Q: The target is a peptidoglycan binding-like domain-containing protein: MRKNTLPHRVTAAMAAGLLLAALPASAHASSPAPGPADPPASIPAAAGRTGAPAATAASETSGTADAFNGLDALDSRGLRVFQQRHGLPPTGRVDPATARLLTAATDGERHALFIEPSDLGPDQLANARTVIGVGKGADIPVRGQVIALMTAMQESTFVNHTIPVDNDSLGVFQQRPSMGWGTPEQITHVPTSAKSFYGVADFGRNPGLLQIDGWESMDAGRACQAVQRSARPDRYARWEAFARDLLEQEGPSVDPVG

The starting nanobody, numbered sequentially along its chain, is: EVQLQASGGGLVQAGGSLRLSCAASGSTFTFNTMAWYRQSPGKERELVAKSLGSHKTYADSVKGRFTISNDAAKNTVDLQMNSLKPEDTAVYYCNARAFYYDGGGPGALDVWGQGTQVTVSS

Every structure and change in binding here comes from computation, not measurement.

The first step combines G53R and T57L in CDR2 with A98Y and A108V in CDR3. Only A108 has even a light contact, with target G204 and R205. Is this a neutral change for binding?

A: No, it is predicted to be beneficial, and this design becomes the parent. R53 forms a salt bridge with target D213, while L57 rests on target A138 and V200, Y98 on target L6, and V108 on target R205. The pose shifts, bringing binder F29 against target L6 and M14 and pairing the backbones of binder V2 and target N4. Larger side chains probably fill unused space, though no single replacement can be credited.

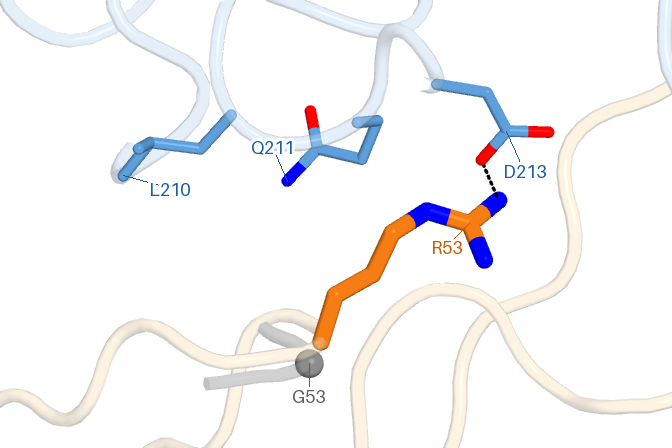
G53R near target L210, Q211 and D213, old binder overlaid on the new pose, with the old side chain gray, the new orange and target residues blue. Here and below, any dashes link polar atoms that lie close in one sampled model; the text counts only contacts that most of the models share.

Q: Next come T28I in CDR1 and G107R in CDR3. T28 grazes target M14, and G107 grazes target R205. Might you tell me whether these weaken binding?

A: Yes, the predicted binding is far weaker, with no reliable pose to inspect. An arginine near target R205 could be repelled, and the loop may need glycine's flexibility.

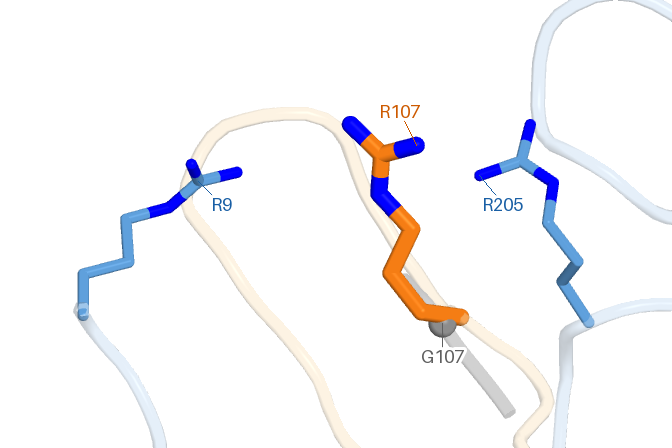
G107R overlaid on the parent's pose, with target R9 and R205.

Q: R53N replaces the salt-bridge partner of target D213, and F99S the CDR3 ring lying against target R205, N206, P207 and Q211. Is this variant a poorer binder than the parent?

A: Yes, far poorer in the prediction, which cannot place it with certainty. Losing the charge pair, the ring's broad surface, or both could explain that.

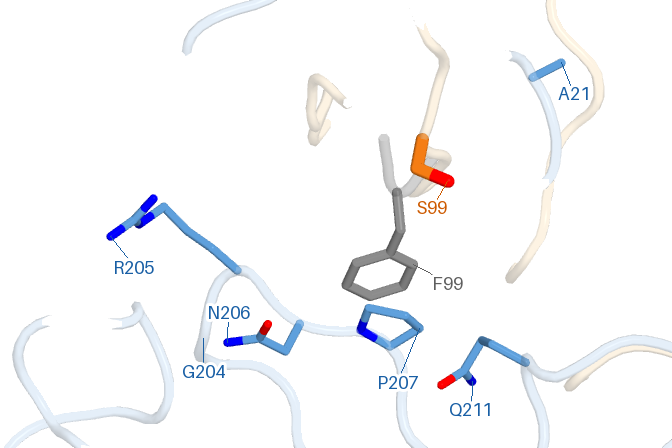
F99S overlaid on the parent's pose, with target R205, N206, P207 and Q211.

Q: Now Y101N, G103T, P106D and L109R, all in CDR3. Y101 meets target R229, and G103 brushes target R9. P106 touches target M179 and N206, with a backbone hydrogen bond to target R205. L109 covers target N4, T5 and L6. True or false: these weaken binding.

A: True, it is predicted to become much weaker, and no clear arrangement emerges. Polar or charged groups replace several packing side chains, probably at a cost.

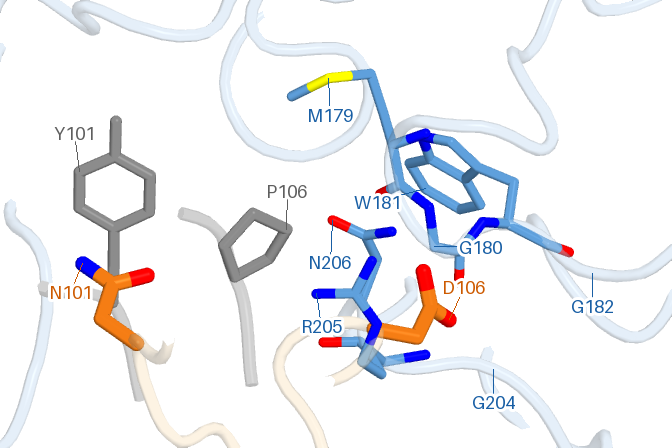
Y101N and P106D overlaid on the parent's pose, with target M179, R205 and N206.

Q: Consider F29L, F99Q, L109M and V111Y. F29, in CDR1, touches target L6 and M14, F99 and L109 sit as before, and V111 ends CDR3 against target N4. What is the consequence for target engagement?

A: Probably much weaker engagement, with the modelled pose in doubt. Glutamine lacks F99's flat face and tyrosine may crowd target N4, but the effects cannot be separated.

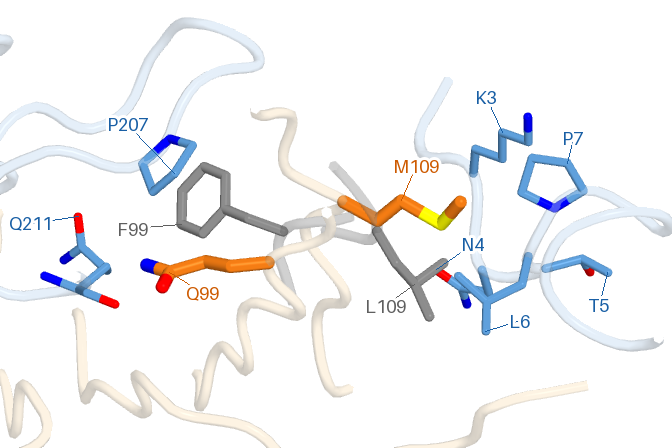
F99Q and L109M overlaid on the parent's pose, with target N4, L6, P207 and Q211.

Q: Take L52R, R97E, F99Y and D102Y. L52, in CDR2, lies on target L210. In CDR3, R97 hydrogen-bonds to the backbone of target A201 and G204, F99 sits along target R205 to P207, and D102 touches target V10 and pairs with target R9. Is this neutral?

A: No, it is predicted to be very detrimental, leaving no trustworthy pose. Glutamate cannot donate arginine's hydrogen bonds, and R52 puts charge where a nonpolar contact was. Either could mask any effect of F99Y.

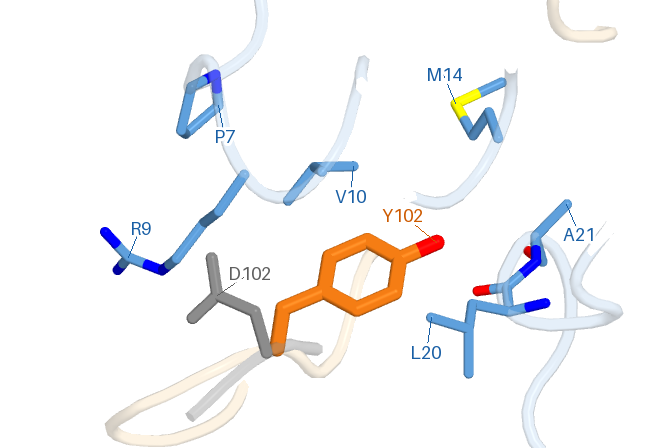
D102Y overlaid on the parent's pose, with target P7, R9 and V10.

Q: T33E changes a CDR1 residue hydrogen-bonded to target Q211, and D102F changes the partner of target R9. I wonder whether these make a weaker binder.

A: Not weaker, just about equivalent by prediction, so the parent stays. E33 keeps the hydrogen bond, while F102 loses the salt bridge and only skims target A13. The pose shifts: binder V2 loses its backbone pairing and binder F29 leaves target L6, but binder R45 escapes the like charge of target R2. That relief may offset the losses.

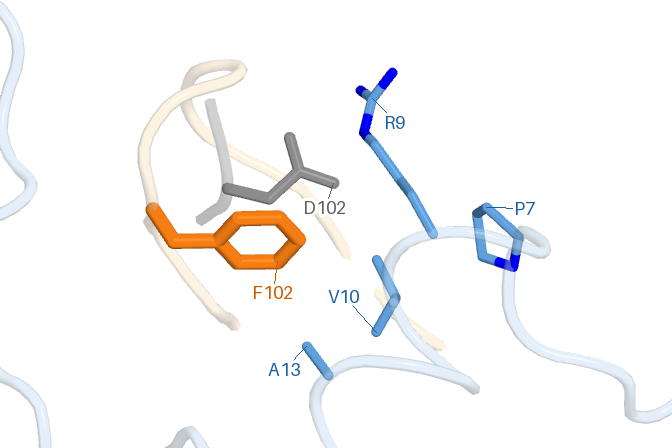
D102F with target P7, R9, V10 and A13.

Q: Y101V alters the residue against target R229, and D110G a CDR3 residue salt-bridged to target R2. Is this a poorer binder than the parent?

A: Yes, it is expected to be far poorer, and its placement is uncertain. Aromatic rings and carboxylates both suit arginine, so each replacement plausibly removes a useful partner.

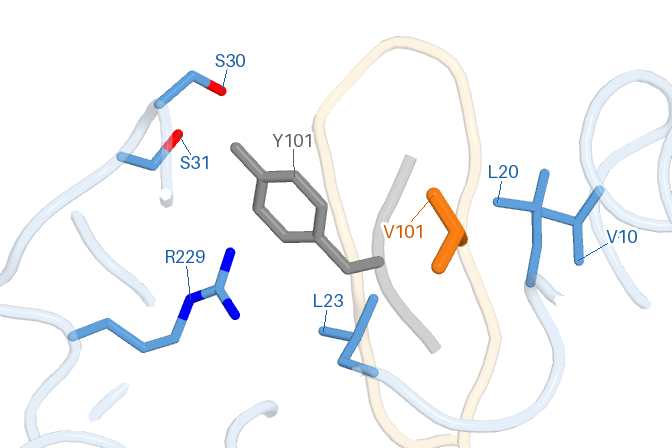
Y101V overlaid on the parent's pose, with target L20, L23 and R229.

Q: Next are T33R, at the hydrogen bond to target Q211, and Y100F, whose CDR3 ring lies on target L6, P7 and V10. True or false: binding weakens.

A: True, the predicted drop is large, with no dependable pose. Arginine may be too long or unfavorably charged where threonine and glutamate fit. The parent's contacts show no clear role for Y100's hydroxyl.

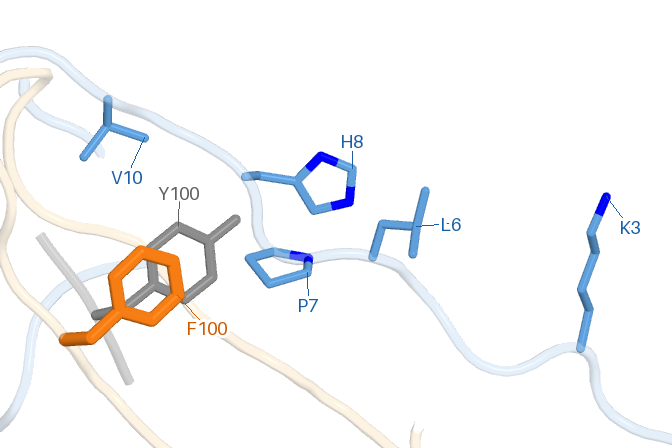
Y100F with target L6, P7 and V10.

Q: L57R changes the leucine on target A138 and V200, and Y101H the tyrosine on target R229. What do you predict for engagement?

A: Probably much weaker engagement, and the complex is not convincingly modelled. That nonpolar patch likely suits arginine badly, and histidine offers target R229 a smaller ring.

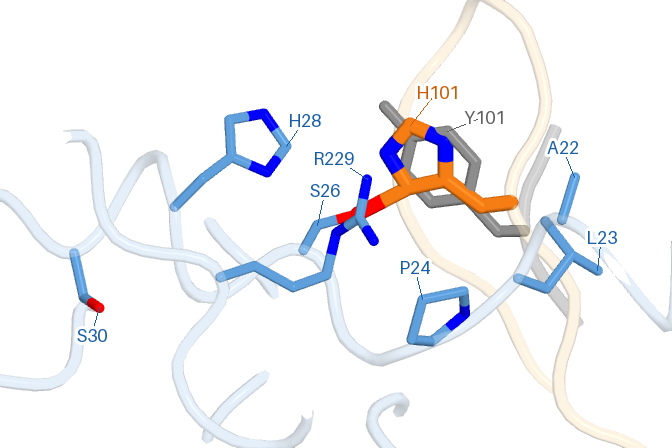
Y101H with target L23, P24 and R229.

Q: Now R97S, Y101P, G105D and L109F. R97 bonds to target A201 and G204, Y101 meets target R229, L109 covers target N4 to L6, and G105 has no lasting contact. Is this neutral?

A: No, it is computed to be strongly detrimental, with the pose unresolved. Serine probably cannot reach as far as R97, and proline could distort CDR3.

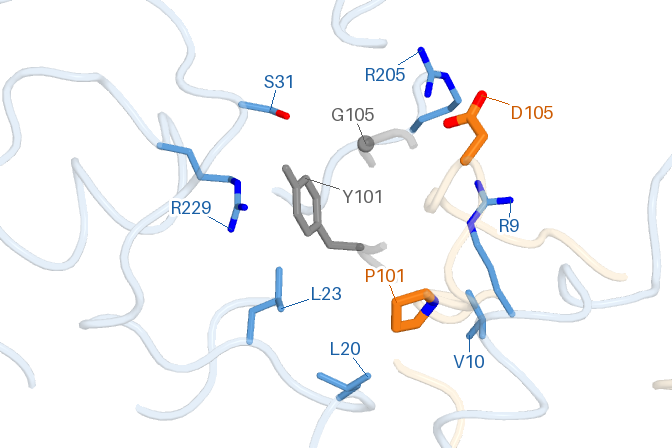
Y101P and G105D overlaid on the parent's pose, with target R9, R205 and R229.

Q: In CDR1, F29V replaces the ring on target L6 and M14, and N32Q the amide against target Q211. Could you tell me whether these weaken binding?

A: Not weaker; much stronger, in fact, according to the prediction, and this becomes the parent. V29 keeps only target M14, Q32 still meets target Q211, and binder Y100 loses target L6. These contacts do not explain the gain; perhaps CDR1 simply sits with less strain.

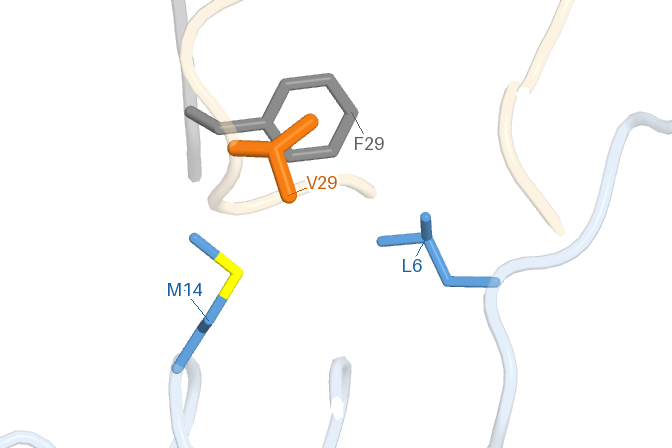
F29V with target L6 and M14.

Q: R97Q changes the residue bonding to target A201 and G204, which now also touches target D202. V111N changes the one against target N4. Is this a poorer binder than the parent?

A: Yes, far poorer as modelled, without a credible pose. Like glutamate and serine, glutamine lacks arginine's reach and positive charge, though V111N may contribute.

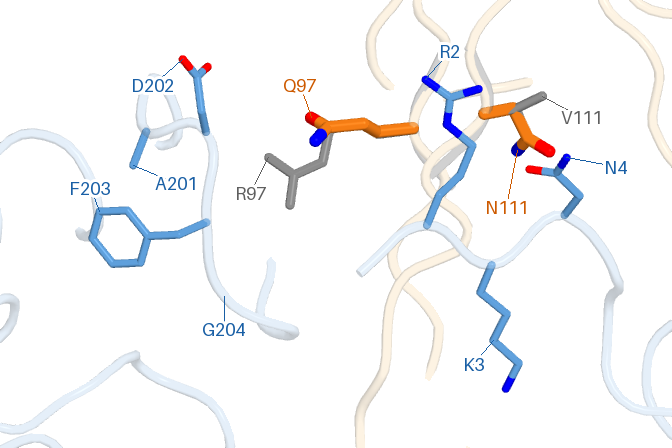
R97Q and V111N overlaid on the parent's pose, with target N4, A201, D202 and G204.

Q: L52I reshapes the side chain on target L210, and G105I enlarges a CDR3 residue with no lasting contact. True or false: binding weakens.

A: False, it is predicted to become stronger, and both replacements are kept. I52 touches target V200 and Q211 as well as L210, so its branching may fit better. I105 stays clear of the target but could shape CDR3, where Y100 regains target L6 and D102 gains target V10.

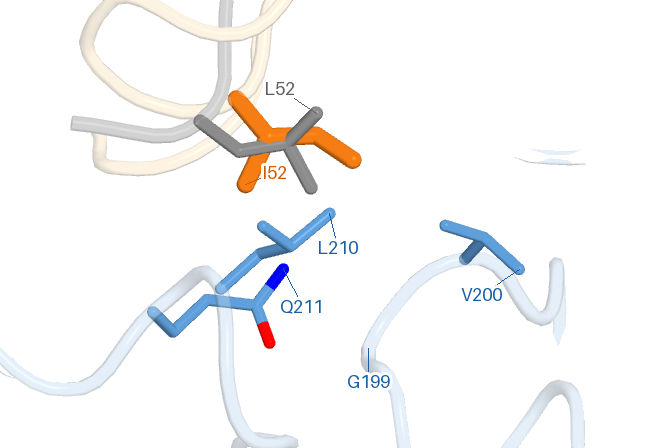
L52I with target V200, L210 and Q211.

Q: Which design is best overall?

A: The one carrying F29V, N32Q, L52I, G53R, T57L, A98Y, G105I and A108V. It has a confidently modelled interface and is predicted to bind far better than the start: EVQLQASGGGLVQAGGSLRLSCAASGSTVTFQTMAWYRQSPGKERELVAKSIRSHKLYADSVKGRFTISNDAAKNTVDLQMNSLKPEDTAVYYCNARYFYYDGGIPGVLDVWGQGTQVTVSS

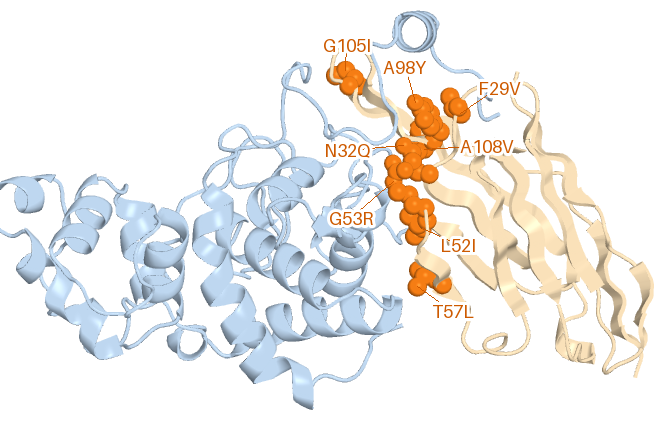
The final complex, target pale blue and binder pale orange, with side chains that differ from the start as orange spheres.

Q: What does this target want from a binder?

A: The predictions favor an aromatic-rich CDR3, with Y98 and Y100 on target L6, F99 along target R205 to P207, and Y101 against target R229. Binder R97 donates hydrogen bonds to the target backbone, while P106, V108, L109 and V111 supply nonpolar packing.

In CDR2, they favor aliphatic side chains at 52 and 57 around target V200, and arginine at 53 near target Q211 and D213. In CDR1, they favor a compact valine at 29 on target M14, glutamine at 32, which ends up bonded to the backbone of target A21, and a hydrogen-bond partner for target Q211 at 33. The salt bridge from binder D102 appears dispensable, at least alongside T33E.

They disfavor replacing binder R97, F99 or Y101, and putting arginine at binder positions 33, 52, 57, 107 or 109. Every step combines replacements, so each of these preferences remains an inference.